User: The target is a chitin-binding type-2 domain-containing protein from Portunus trituberculatus.

Target sequence: MPGEIPSDASLSCGDNNHFDPAIGECAGGGQCTPSCELPPCHITCTTSVDIISDPFNCTVYKVCAGGNYVGSYQCPPDASYFDGKYCQNDPDQCCSELCTPYCYPDVIQAPDPHDCHSYYICETVGAPADDHHFKCGDNQIFDFVLGRCITGDNCRNLCSK

Starting minibinder: QLELEFRNDNHTYDRDELEDFDPEDIAEAVMEFFEEQGDADNVVLELTMRRGGDGVVRIRINLGELLRGFSEEEIAEIIIAIIEAQYPRRDQ

Modelled complex:
Amino acid sequence: MPGEIPSDASLSCGDNNHFDPAIGECAGGGQCTPSCELPPCHITCTTSVDIISDPFNCTVYKVCAGGNYVGSYQCPPDASYFDGKYCQNDPDQCCSELCTPYCYPDVIQAPDPHDCHSYYICETVGAPADDHHFKCGDNQIFDFVLGRCITGDNCRNLCSK
Amino acid sequence: QLELEFRNDNHTYDRDELEDFDPEDIAEAVMEFFEEQGDADNVVLELTMRRGGDGVVRIRINLGELLRGFSEEEIAEIIIAIIEAQYPRRDQ
């Protein structure tokens, strides 16, 4: 039997919406649900070559390769702000909204924005389960770039509130 | 439009001018330079790219550090990614 939706799955959202990720979650209404919202900034290495944001400095971007940090690079003066993909001129496109835990695609562990000694285990993309929350060991901090606990005493919370 | 400069702490090895800035060709040129020199430590690549009219984009990449930690293929992909972040190609 085709799924729960008798028409093509993407048409069950009230006002003629079509979604390829219409896994039933956006079945009604003309407004996009959370599944249509852009994810928060990508700040953590995966296993590929990644270009990621620096949540503390919009004028740089960071590079990863093979799950390892390569370095930080400065955007040029005439396109000074990194928008998550390119250096460009609109500072309103800078990384924001880092006070809610979020599992970016292909990330195994996500930082706790309010406690840089804690983290969440990711099972799916999006908000992690509240009870998947863990602390790093003694003398460890969660390195949100590497996506794991490392030895260290100093870190800065992603969310200052 | 594209100028490549390879330096270490005290010396400039090469400064080339290229008509194209295809990131893959740039990465290949970088790896060929590195093979020819045999002196990897502290080599810095400086790319200077002209962006229409007065715009000039400069990118500095520490090749010595990259070669100690990453494969040749990874280094090529890293260089491509950096160039595209700073000087994105237009879609066709």

All structures and binding effects here are computed, not measured.

The binder's helical A81 rests against target I51. Is the A81S variant predicted to hold on more tightly?

Advisor: Seemingly not; its grip stays similar. Serine still meets I51, probably because it is nearly as small as alanine. The starting design remains the parent sequence.

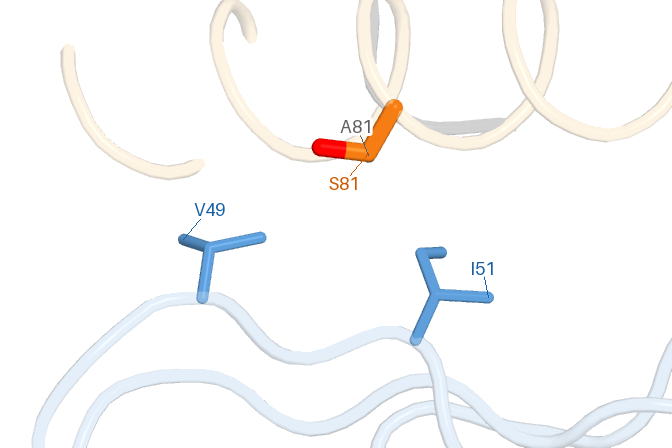
A81S beside target V49 and I51, with the old side chain gray, the new one orange and target residues blue. Only one of the repeated predictions is pictured each time, with dashes for its possible hydrogen bonds; the text goes by what most predictions agree on, which may be fewer bonds.

User: Does F70R/I78V/A85D push predicted affinity up or down? F70 touches target A65, N68 and V70; I78 touches target V63, A65 and V70. A85 meets target Y61 and hydrogen-bonds to C87, backbone to backbone.

Advisor: Far down, with no reliable pose. Charges at largely nonpolar contacts may be costly, but the swaps' effects cannot be separated.

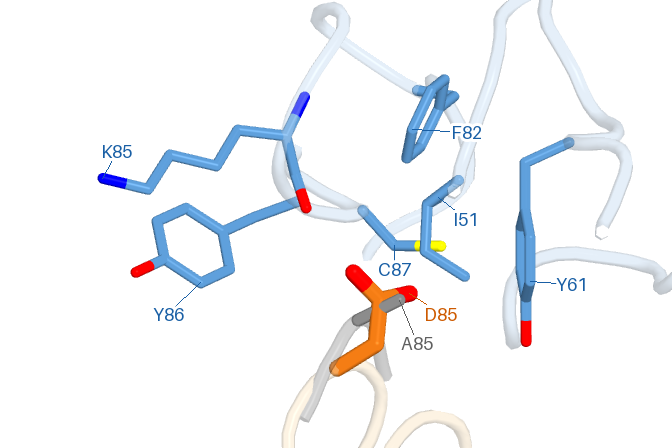
A85D, overlaid on the parent's pose, near target Y61, Y86 and C87.

User: Suppose I78F/Q86I/P88Y were present. Would the modelled binder be poorer? I78 covers the target's V63 patch, P88 meets target Y86, and Q86 touches target Y61 and P76, hydrogen-bonding to Y61 and the Q74 backbone.

Advisor: Yes, much poorer, without a convincing placement. Isoleucine cannot make glutamine's side-chain hydrogen bonds, though either new ring could also contribute.

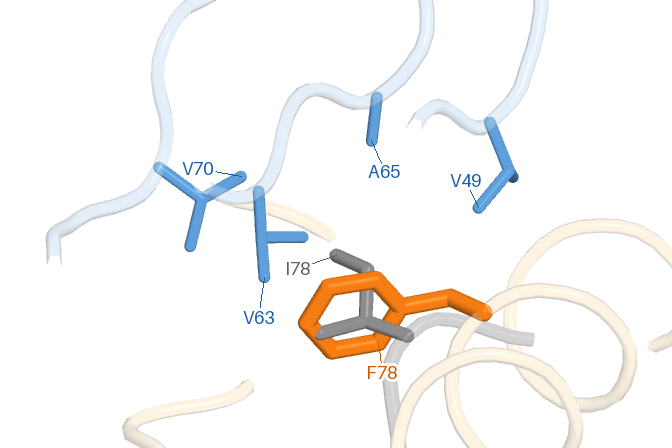
I78F near target V49, V63, A65 and V70.

User: Does Q86Y alone, replacing that hydrogen-bonding partner of target Y61 and Q74, tighten the predicted hold?

Advisor: Seemingly not; it loosens greatly, and the pose becomes uncertain. A rigid ring probably cannot reproduce the bonding geometry of glutamine's amide.

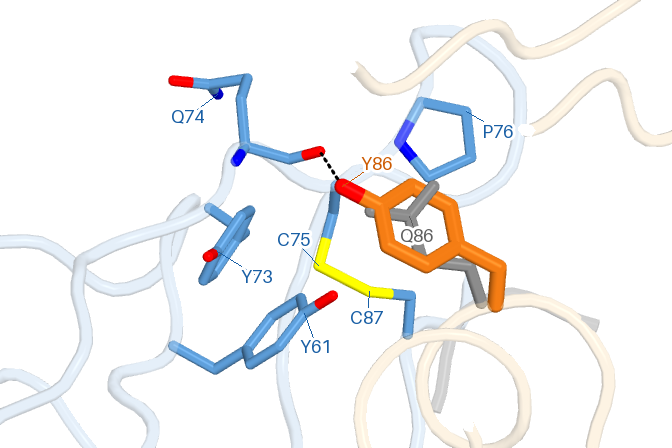
Q86Y near target Y61, Q74 and P76.

User: Which way does F70I/E84W/A85Y move computed affinity? F70 lies on the target's A65 patch, E84 grazes target Y86, and A85 adjoins target Y61 and C87.

Advisor: Sharply down, with no dependable pose. Tyrosine may crowd the close backbone approach at 85, but that swap isn't isolated.

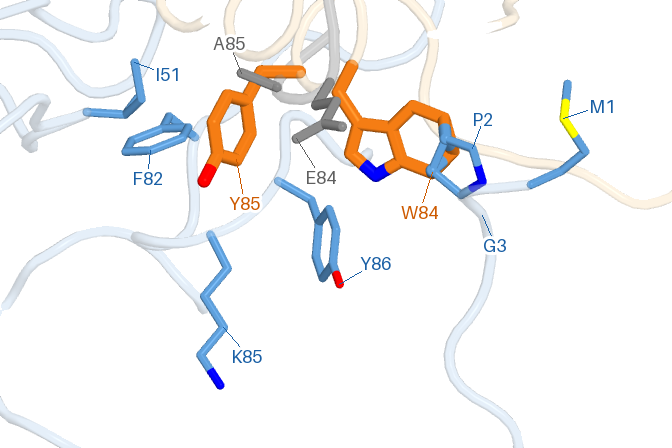
A85Y and E84W near target I51, F82, K85 and Y86.

User: Binder L66 only brushes target V70. Would L66M make a poorer predicted binder?

Advisor: No, about as good as before. Methionine skims target V70 and Y73, probably too lightly to matter. The parent sequence stays.

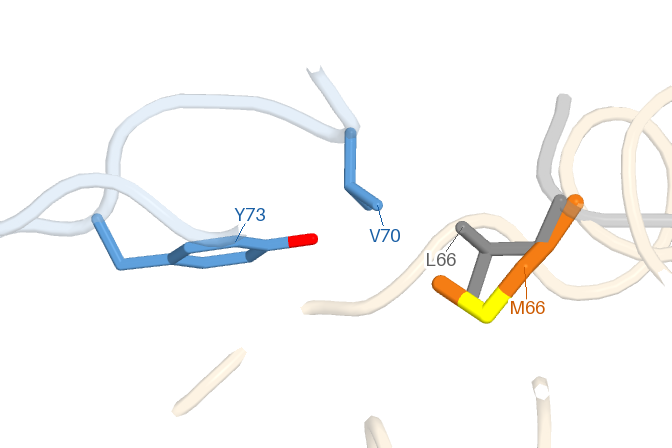
L66M near target V70 and Y73.

User: Is I78K/I82L/P88E expected to grip harder? I78 contacts target V63, A65 and V70, I82 contacts target V63 and Y73, and P88 contacts target Y86.

Advisor: Seemingly not; it is far weaker, with no trustworthy pose. Burying lysine against a nonpolar patch is one plausible cause among these swaps.

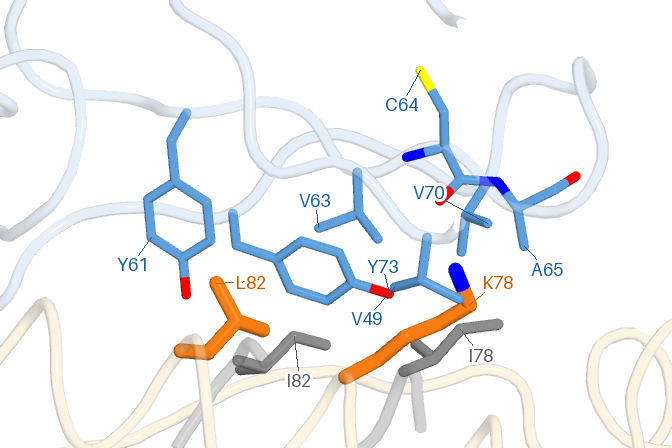
I82L and I78K, overlaid on the parent's pose, near target V63, V70 and Y73.

User: I'd welcome your opinion on P88H, at the loop residue resting on target Y86. Does predicted affinity go up or down?

Advisor: Up, so this becomes the parent sequence. Histidine keeps the Y86 contact, and its flat aromatic ring may suit tyrosine better than proline does.

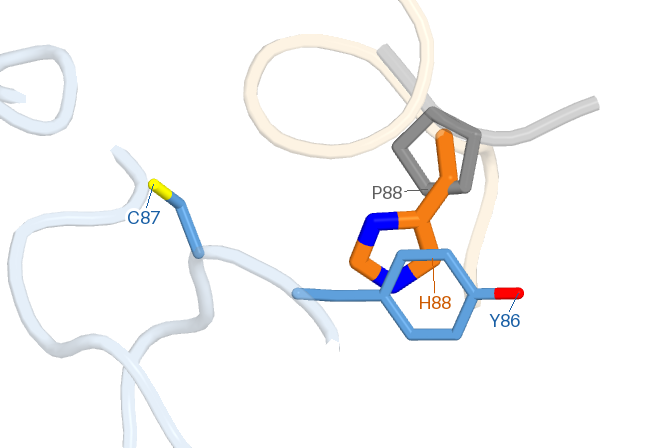
P88H near target Y86 and C87.

User: Would L66V/F70I/E74D weaken modelled binding? L66 and E74 graze target V70 and G66 respectively, while F70 spans target A65, N68 and V70.

Advisor: Yes, it binds less well. V66 has no stable contact, I70 keeps only target A65, and D74 meets target V49. Binder I82 gains target Y61, but I78 loses target V70. Thinner coverage around that valine may explain the decline.

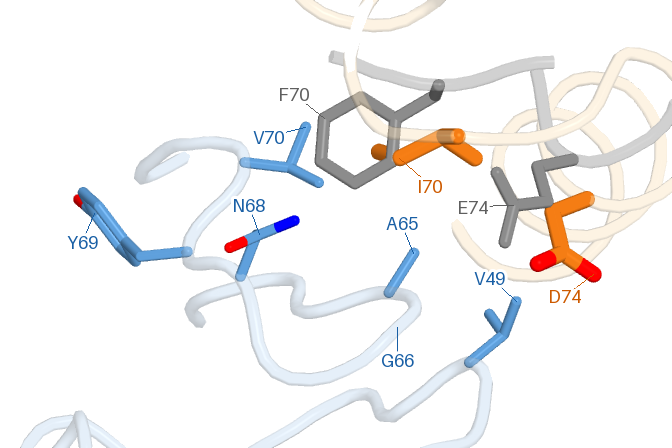
F70I and E74D near target V49, A65, N68 and V70.

User: Does E74I/I82F/Q86D strengthen the predicted grip? E74 skims target G66, I82 sits on target V63 and Y73, and Q86 hydrogen-bonds to target Y61 and Q74.

Advisor: Seemingly not; it loosens drastically, leaving no credible pose. Aspartate is shorter and lacks glutamine's hydrogen-bond donor, and phenylalanine may crowd its site, but neither is tested alone.

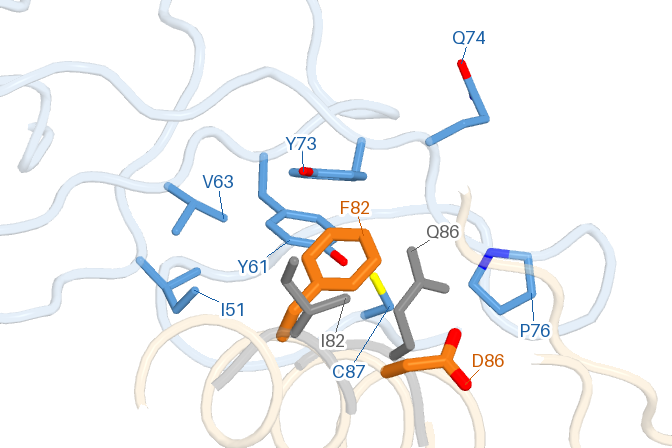
I82F and Q86D, overlaid on the parent's pose, near target Y61, V63, Y73 and Q74.

User: A85 touches target Y61 and bonds to the C87 backbone. Does A85S raise or lower computed affinity?

Advisor: It lowers it greatly, and no pose is convincing. Unlike position 81, this site rejects even an added hydroxyl, perhaps because it is too snug to accommodate one or satisfy its hydrogen bonding.

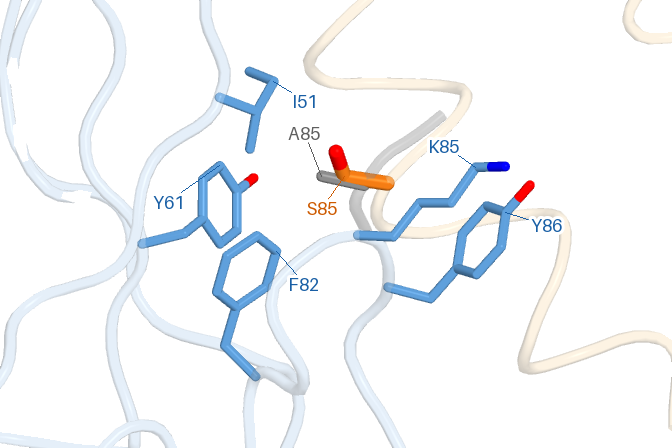
A85S near target I51, Y61, F82 and Y86.

User: Suppose V57N/E77R/H88F were present. V57 touches target P76, E77 now grazes target V49, and H88 meets target Y86. Would predicted binding be poorer?

Advisor: No, better, and this becomes the parent sequence. N57 keeps P76, R77 sits more fully against V49, and F88 stays on Y86. Arginine's long chain and phenylalanine's nonpolar ring may improve packing, though no single swap can take the credit.

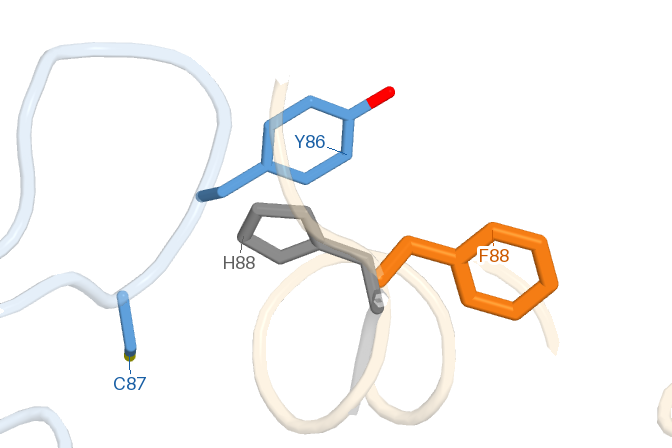
H88F near target Y86 and C87.

User: Does A81W, replacing the alanine on target I51, hold on more tightly in the model?

Advisor: Seemingly not; its grip loosens considerably. Tryptophan touches target D50, I51 and A65, yet its bulk probably keeps the helix from seating well. More contacts need not mean a better fit.

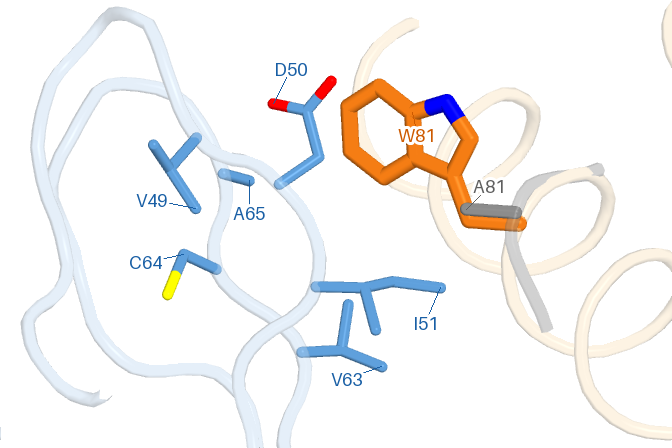
A81W near target D50, I51 and A65.

User: I82 now leans mainly on target Y73. Does I82A send expected affinity up or down?

Advisor: Steeply down, with the placement left uncertain. Alanine likely leaves a gap where isoleucine provided hydrophobic packing.

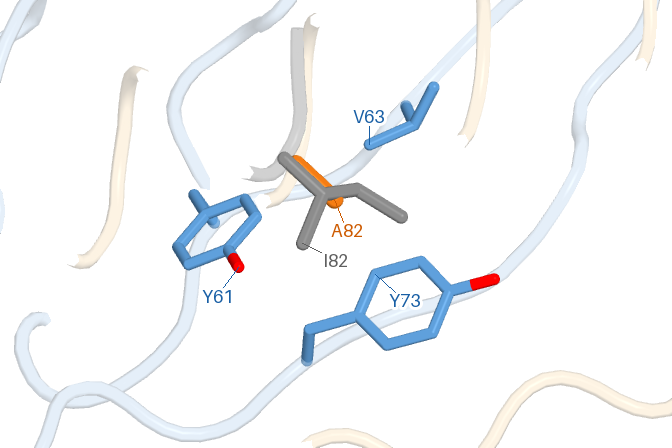
I82A near target Y61, V63 and Y73.

User: Would A81M, again at the contact with target I51, give a poorer predicted binder?

Advisor: Yes, a poorer one. Methionine reaches target V49, D50 and I51, and binder E74 gains target A65. Flexibility may make it less disruptive than tryptophan, but it still seems too large.

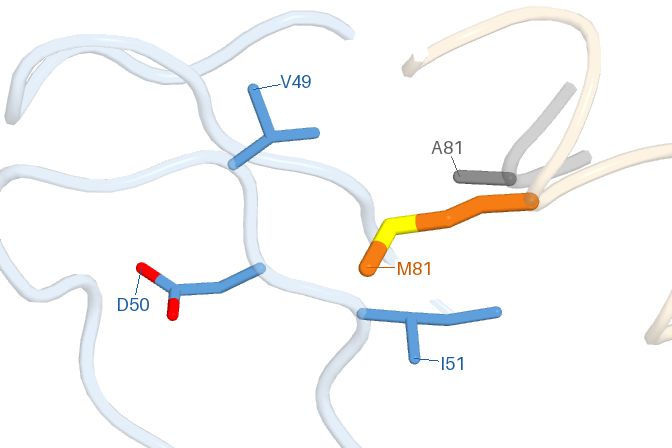
A81M near target V49, D50 and I51.

User: Is I82L/F88H/R90K predicted to hold tighter? I82 meets target Y73, F88 and R90 both touch target Y86, and R90 forms a salt bridge with target D83.

Advisor: Seemingly not; it is much looser. L82 touches target Y61 and Y73, and H88 keeps Y86, but K90 makes no lasting contact despite retaining the charge. Losing arginine's salt bridge and packing may matter, though the other swaps could share responsibility.

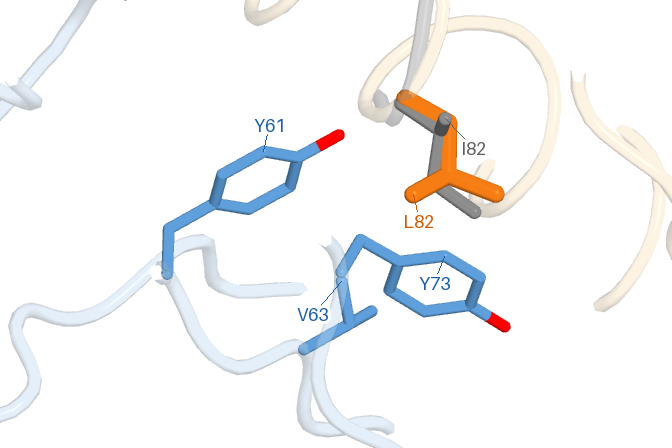
I82L near target Y61, V63 and Y73.

User: Does I61F/A81L/R89L push modelled affinity up or down? I61 brushes target Y73, A81 rests on target I51, and R89 skims target A79, Y86 and C87.

Advisor: Down. F61 still only brushes Y73, L81 spreads over target V49, D50 and I51, and L89 has no persistent contact. Binder E74 gains target V49 and A65, while R90 loses target D83 and Y86. Crowding at 81 would fit the other large swaps there, but isn't isolated here.

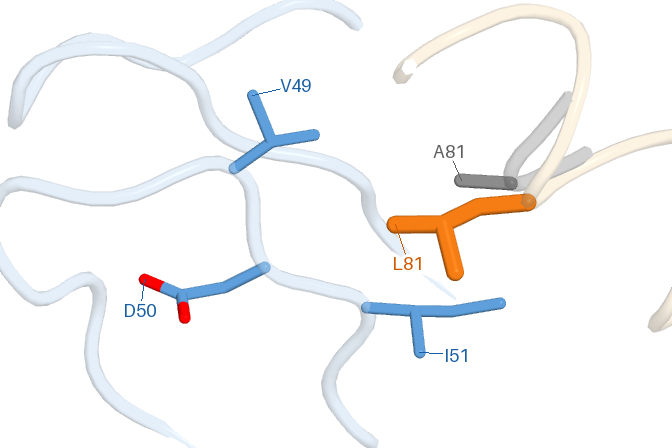
A81L near target V49, D50 and I51.

User: Which design comes out best, and what does this target want?

Advisor: The best carries V57N/E77R/P88F. It is predicted to bind far better than the start, with a confidently modelled interface.

Final sequence: QLELEFRNDNHTYDRDELEDFDPEDIAEAVMEFFEEQGDADNVVLELTMRRGGDGVNRIRINLGELLRGFSEEEIARIIIAIIEAQYFRRDQ

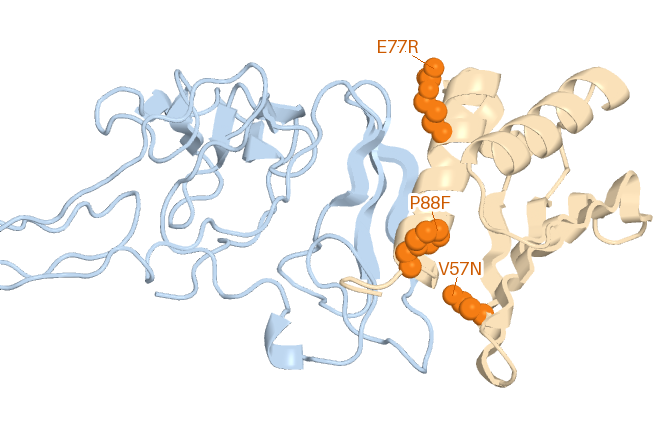
The final complex, with the target pale blue, the binder pale orange and the changed side chains as orange spheres.

The predictions favor a closely fitting binder helix with small residues at 81 and 85. Alanine or serine suits 81, against target I51, while 85 appears to need alanine beside target Y61 and C87. They favor keeping I82 on target Y73, and Q86 for its hydrogen bonds to target Y61 and Q74. Hydrophobic F70 and I78 cover the target's patch around A65 and V70, although both are changed only in combinations.

Beyond the helix, the predictions favor an aromatic ring at 88 against target Y86. The best design also places R90 at target D83, R77 on target V49 and N57 on target P76, with their individual contributions unresolved. They disfavor bulk at 81, even serine at 85, shrinking 82 to alanine and replacing Q86, and they suggest caution with charges on the nonpolar contacts.